# Mutating an antibody Fv against a DUF6894 protein

A phenylalanine on a strand of the target, a DUF6894 domain-containing protein from Alphaproteobacteria, offers its ring to two loops of the starting antibody. Beside it runs a helix bearing both hydrophobic and acidic side chains.

Target: MPLFYFDFTQNDVVNDDTTGQELADLATAKREAVKALAEIAAEEIPRDGKLFLSVTVCDHRRDICFTAKLTFEPS

Starting Fv: VH: QVQLVQSGAEVKKPGSSVKVSCKASGGSKLMYILSWVRQAPGQGLEYLGWINVLFDTTKYNEKFKGRVTITADKSTSTAYMELSSLRSEDTAVYYCAREEQSFTKKADEEYWGQGTMVTVSS VL: DVVMTQSPLSLPVTLGQPASISCRSSQSLVDFRGRNLLYWFQQRPGQSPRRLIYKASNRASGVPDRFSGSGSGTDFTLKISRVEAEDVGVYYCMQQLEGRFTFGQGTKLEIK

Computed backbone of the complex, before any changes:
Amino acid sequence: MPLFYFDFTQNDVVNDDTTGQELADLATAKREAVKALAEIAAEEIPRDGKLFLSVTVCDHRRDICFTAKLTFEPS
Amino acid sequence: QVQLVQSGAEVKKPGSSVKVSCKASGGSKLMYILSWVRQAPGQGLEYLGWINVLFDTTKYNEKFKGRVTITADKSTSTAYMELSSLRSEDTAVYYCAREEQSFTKKADEEYWGQGTMVTVSS
Amino acid sequence: DVVMTQSPLSLPVTLGQPASISCRSSQSLVDFRGRNLLYWFQQRPGQSPRRLIYKASNRASGVPDRFSGSGSGTDFTLKISRVEAEDVGVYYCMQQLEGRFTFGQGTKLEIK
């Protein structure tokens, strides 16, 4: 299976993937990235402060392939 | 911080299977990698595989591919390692190790269980 | 399949003296972002392992500053500036390139 790398950002903190995930194809990797973003958000909300989340999934060449972002802004 | 508690020692016959559990107290429910490592008596450390819980994906040491299965239950913060077709050479202490993937800024955090002795004898 | 080779395998040391352990890999451990995916672990007698050094040179939380890691590519070193009695145990290097984890054979440190 192809290898994909998932880099996450929460606010000003970056977690660059050093391990990678073997997934069937890029379409699967995109779905897993979006799902992961939603699961992280559900763990972090409710909260008092602003939440900015992003995920960037890259293929085995480590090109930027797909980015998704999520923002939560309590007033 | 995070504490990992493993299931108790097991005595097994050749050809059977063993399933070891590793329960976490504390830590992220999603953002971690849980690894299994074994150590035969008087021997060094040997890597079995890992699970990335966020993605529910696994990677196995090719030596054990087909005999080892690693799973996790997010709701109970418990990971499992099952080793099948046991042989006397599988006699070892089995450790779980957990790397937090959370957004802490200072240092990567890693925790180890106390180990589970698995004895395979006829 | 990355092979990790440690030397020496047995290291008797006098209390208060420095110790040095070498780890060599069969291929470069530098990832696509230039990080050295090399880790050092300590296993005291009768205890679970613990990580001392991550990414070649960074001390893990709670690790005394007498421990330091260095090196890059294929050649790495763990140093203990002044060995204490509590440092007795087995030290392992481990590589993490592309999610394929491999330990060295271990180095047994003893007080002579």

All structures and binding changes here are computed predictions, not measurements. Binder residues are marked VH or VL and numbered sequentially along each chain; unmarked residues belong to the target. Each variant is made from the template, the best design so far.

1. VH L30 in CDR-H1 rests against E39 and E43, while VH F55 in CDR-H2 touches F6, F8, Q21, E32 and A36. Should the VH L30H, VH F55W variant bind worse than the template? Prediction: Yes, far worse, so the template stays. Histidine only grazes the glutamates, whereas tryptophan keeps the old ring's partners. Looser helix packing or crowding by the larger ring could be responsible.

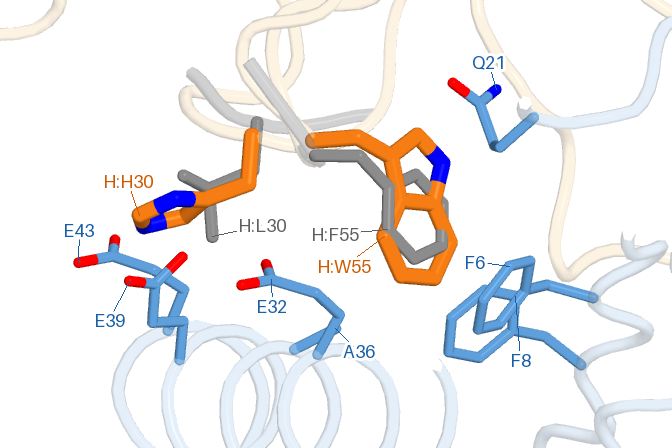
VH F55W and VH L30H near F6, F8, E39 and E43, with old side chains gray, new ones orange and target residues blue. The close-ups each come from a single predicted structure, whose polar contacts are dashed; some don't hold up in repeat predictions, and the text doesn't count them.

2. In CDR-H2, VH L54 contacts F8, A36 and I40, and VH K59 forms a salt bridge with E22. What is the call on VH L54I with VH K59G: keep, cut or indifferent? Prediction: Cut; modelled binding worsens sharply. Isoleucine retains A36 and I40 but misses F8, and glycine makes no lasting contact. Losing the charge pair and loosening the backbone may hurt, as may isoleucine's branching.

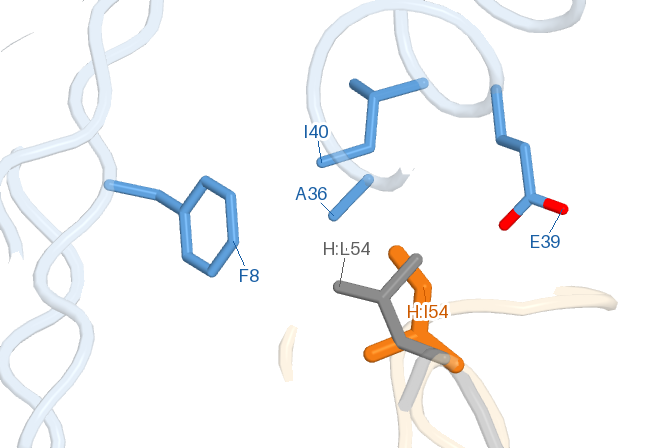
VH L54I beside F8, A36, E39 and I40.

3. VH I33 in CDR-H1 touches T19, and VH F103 in CDR-H3 lies across F8, T9, Q10, V13 and N15. Are VH I33R and VH F103P likely to reinforce the interaction? Prediction: No, it is likely left as is, and neither is adopted. Arginine scarcely reaches T19, and VH W50 loses that contact. Proline keeps all of phenylalanine's partners, and VH T104 gains Q10, so gains and losses may cancel.

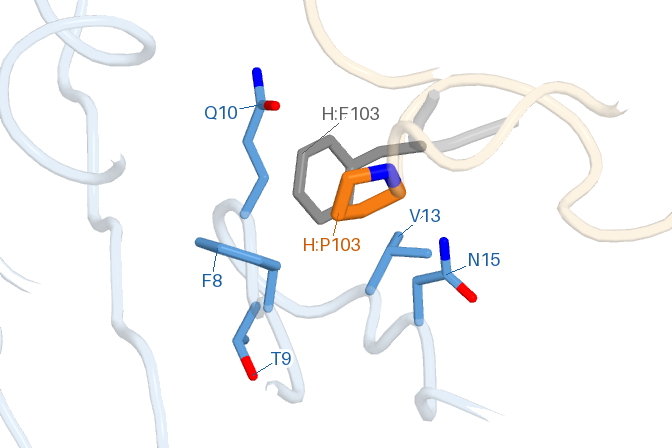
VH F103P with F8, T9, Q10, V13 and N15.

4. VH F103 covers that same strand patch, while VL G99 in CDR-L3 brushes T19. Do VH F103L and VL G99E reduce binding? Prediction: No, computed binding holds, and the template is unchanged. Leucine retains the patch except V13, and the new glutamate sits near the like-charged E22. The patch seems to accept a nonaromatic side chain.

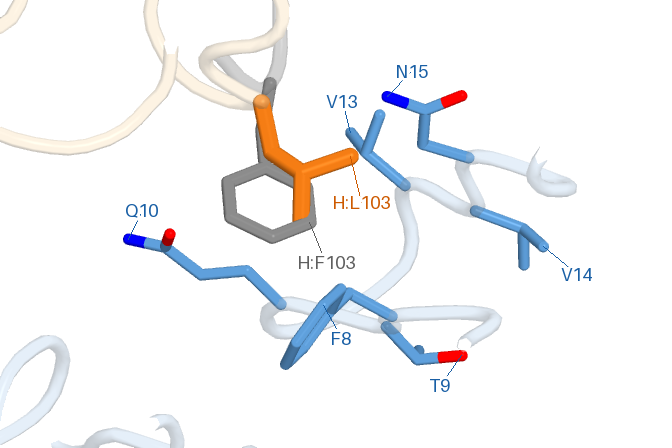
VH F103L among F8, Q10, V13 and N15.

5. In CDR-L1, VL D31 has no stable contact, and VL R33 pairs with D7. Should VL D31N with VL R33Y bind worse than the template? Prediction: No, about the same, and neither carries forward. Asparagine grazes T18; tyrosine hydrogen-bonds to D7 and leans on D16. These contacts, plus a new salt bridge from VL R35 to D16, may offset the lost charge pair.

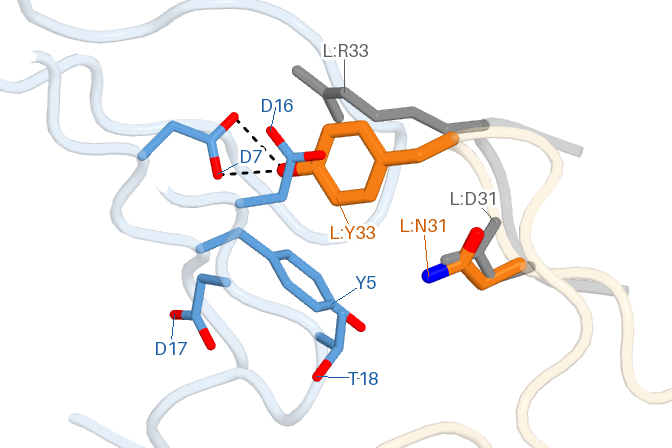
VL R33Y and VL D31N near D7, D16 and T18.

6. VH L54 sits against F8, A36 and I40, and nearby VH T57 hydrogen-bonds to Q21. Are VH L54H and VH T57V worth keeping? Prediction: Cut them; expected binding worsens. Histidine keeps A36 and hydrogen-bonds to E39, valine only skims Q21, E22 and L23, and VH F55 loses F8 and A36. A polar ring in a hydrophobic patch and the missing threonine hydroxyl are both plausible costs.

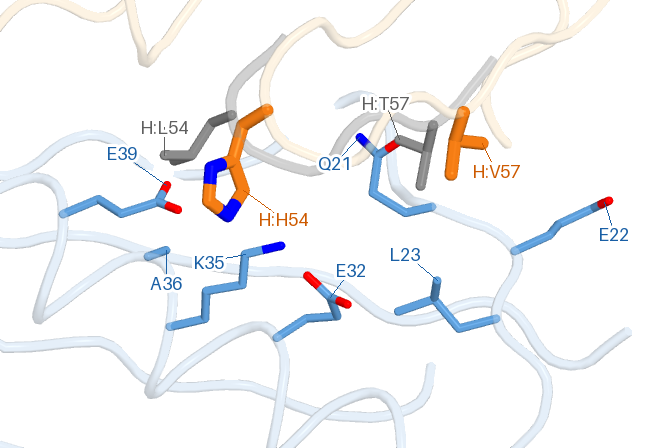
VH L54H and VH T57V with Q21, E22, A36 and E39.

7. Again VH L54 starts on F8, A36 and I40, and VL R33 on D7. Are VH L54F and VL R33N likely to strengthen the interaction? Prediction: No, it likely stays level, and the template stands. Phenylalanine lies along K35, A36 and E39, while asparagine hardly reaches D16. VH M31 picks up F8 and VL R35 pairs with D16, perhaps compensating.

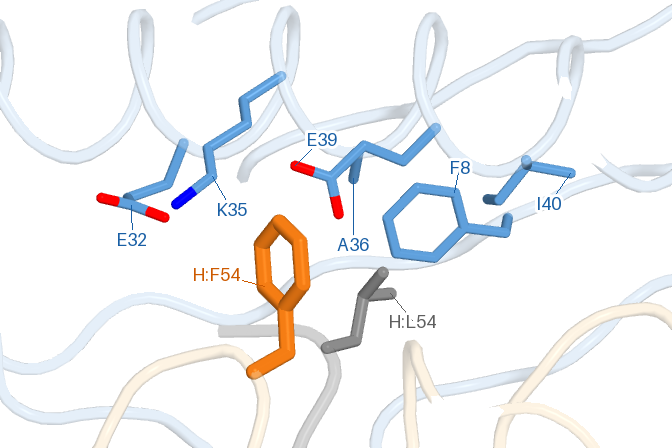
VH L54F alongside F8, K35, A36, E39 and I40.

8. VH L30 contacts E39 and E43, and VH Q101 in CDR-H3 makes a backbone hydrogen bond with N15. Do VH L30I and VH Q101Y reduce binding? Prediction: No, they increase modelled binding, and this variant becomes the template. Isoleucine adds I40, and VH S28 gains a hydrogen bond to E43, while tyrosine merely brushes N15. A snugger fit on the helix is a reasonable inference, though neither mutation is tested alone.

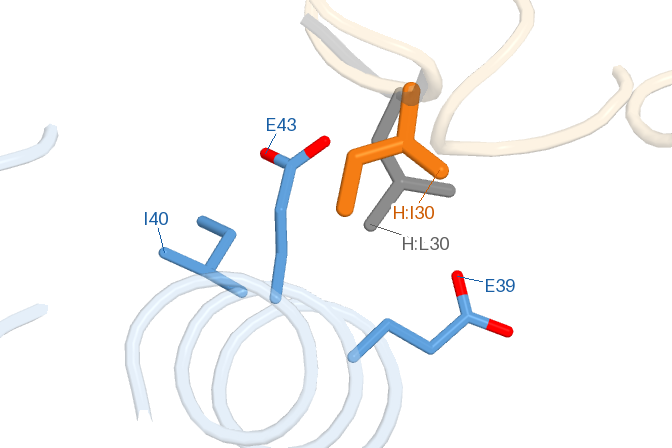
VH L30I beside E39, I40 and E43.

9. VL R35 in CDR-L1 now hydrogen-bonds to the D17 backbone and touches T18; VL E98 in CDR-L3 rests on L3. Should VL R35K with VL E98G bind worse than the template? Prediction: Yes, worse, so both are dropped. Lysine finds no steady partner, and glycine only grazes L3, Y5 and T19. Positive charge alone may not replace arginine's broad hydrogen-bonding group, and glycine has no side chain to pack.

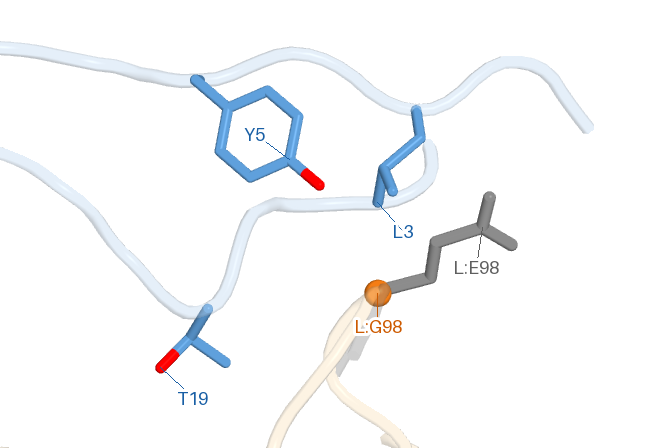
VL E98G near L3, Y5 and T19.

10. In CDR-H3, VH S102 skims N15, and VH F103 covers F8, T9, Q10 and V13. Keep, cut or indifferent on VH S102I with VH F103M? Prediction: Cut; computed binding weakens. Isoleucine still only skims N15, and methionine holds just F8 and Q10. The flexible chain probably covers the strands less well.

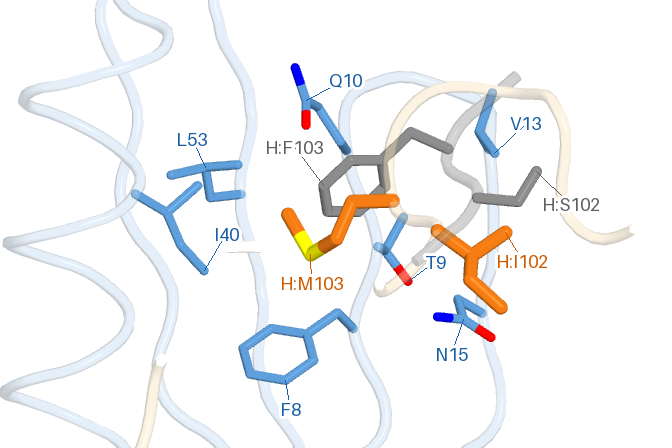
VH F103M and VH S102I with F8, T9, Q10, V13 and N15.

11. VH L54 touches F8, A36 and I40, while VH F55 spans F6, F8, Q21, E32 and A36. Is the interaction likely to be reinforced by VH L54M and VH F55M? Prediction: No, it is likely undermined severely, and the template stays. VH M54 keeps leucine's partners, but VH M55 loses E32 and A36, and VH I30 slips off I40. A ring at VH 55 may bridge strand and helix better.

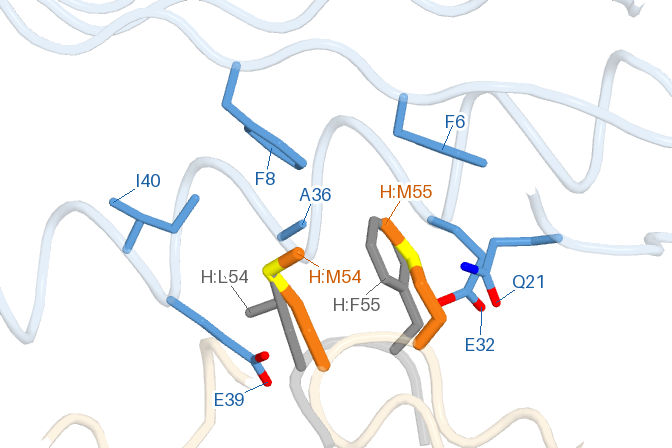
VH F55M and VH L54M among F6, F8, E32, A36 and I40.

12. VH I33 contacts T19, and VL F32 in CDR-L1 lies against Y5 and H60. Do VH I33R and VL F32H reduce binding? Prediction: Yes, expected binding falls, so neither is kept. Arginine again scarcely meets T19, histidine shifts to touch and hydrogen-bond with R62, and VL R35 lets go of D17 and T18. Since variant 3 tolerates VH I33R, suspicion leans toward the histidine, although the backgrounds differ.

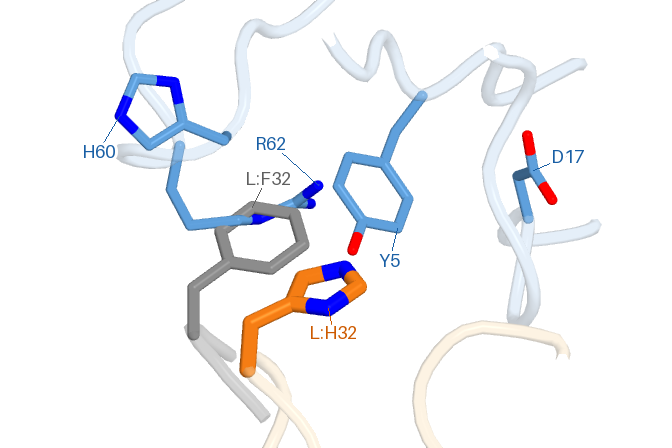
VL F32H with Y5, D17, H60 and R62.

13. VH F103 covers F8, T9, Q10 and V13, while VL R35 holds the D17 backbone and T18. Should VH F103P with VL R35Y bind worse than the template? Prediction: No, it should bind better, and it becomes the template. Proline extends the patch to N15; tyrosine hydrogen-bonds to D16 and lies against D16 and T18. VH Y101 also gains F8, and VH T104 gains Q10. Proline may brace CDR-H3 while tyrosine adds surface, but their shares cannot be separated.

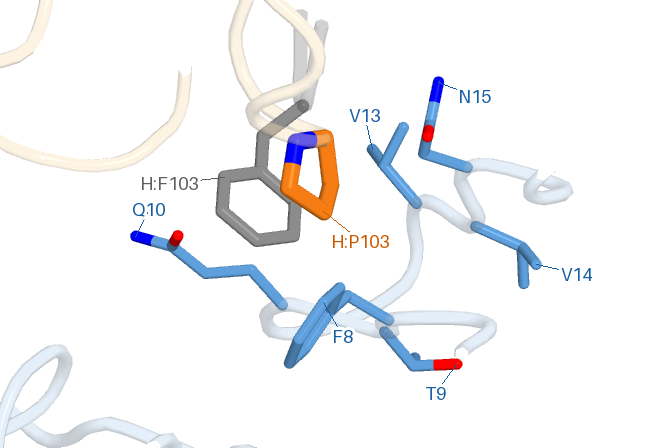
VH F103P beside F8, T9, Q10, V13 and N15.

14. VH M31 in CDR-H1 touches F8 and I40, whereas VH E100 in CDR-H3 has no lasting target contact. What is the call on VH M31K with VH E100R? Prediction: Cut; modelled binding worsens. Lysine keeps I40 and forms a salt bridge with E44 but loses F8, possibly a poor trade. Arginine finds no steady partner, so contacts cannot explain any part it plays.

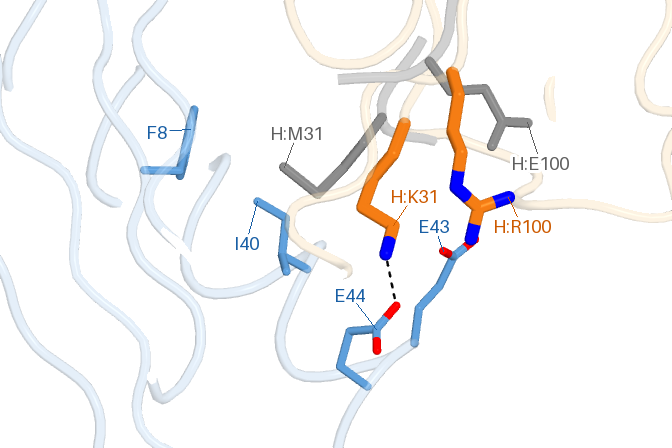
VH M31K and VH E100R with F8, I40, E43 and E44.

15. In CDR-H3, VH Y101 rests on F8 and VH T104 on Q10. Are VH Y101Q and VH T104V likely to reinforce the interaction? Prediction: No, it is likely unchanged, and the template remains. Glutamine recovers its backbone hydrogen bond with N15, perhaps balancing the lost ring contact, and valine, shaped much like threonine, keeps Q10.

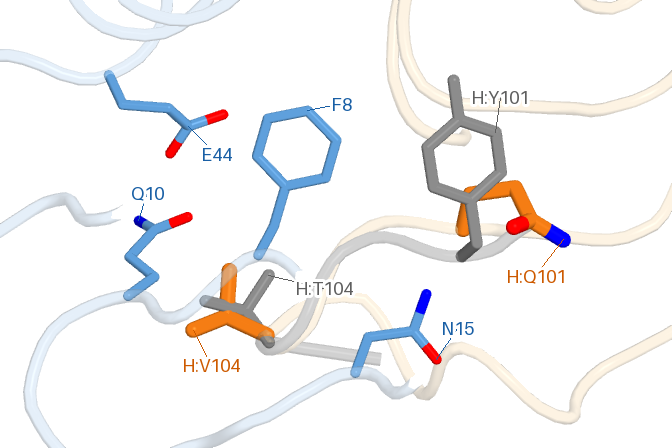
VH Y101Q and VH T104V near F8, Q10 and N15.

The best design is variant 13, which carries VH L30I, VH Q101Y, VH F103P and VL R35Y. It is predicted to bind far better than the starting Fv, with a confidently modelled interface.

Final Fv: VH: QVQLVQSGAEVKKPGSSVKVSCKASGGSKIMYILSWVRQAPGQGLEYLGWINVLFDTTKYNEKFKGRVTITADKSTSTAYMELSSLRSEDTAVYYCAREEYSPTKKADEEYWGQGTMVTVSS VL: DVVMTQSPLSLPVTLGQPASISCRSSQSLVDFRGYNLLYWFQQRPGQSPRRLIYKASNRASGVPDRFSGSGSGTDFTLKISRVEAEDVGVYYCMQQLEGRFTFGQGTKLEIK

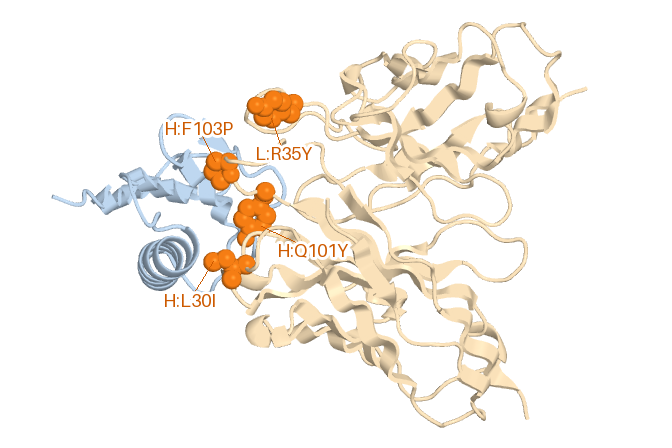
The final complex, with the target pale blue, the binder pale orange and side chains that differ from the start as orange spheres.

What does this target want? Because mutations come in pairs, preferences at single positions are inferences. The predictions favor hydrophobic cover over F8 and the helix around A36 and I40: isoleucine at VH 30, methionine at VH 31, leucine or possibly phenylalanine at VH 54, and phenylalanine at VH 55. VH 103 should spread across the strands, as proline, phenylalanine and leucine do. At the polar rim, they favor retaining VH T57 for Q21, VH K59 for E22 and VL F32 for Y5, with tyrosine at VL 35 for D16 and T18. They disfavor variants that bring histidine or lysine into the hydrophobic patch, replace the phenylalanine at VH 55, put methionine at VH 103, or trim contacting side chains to glycine.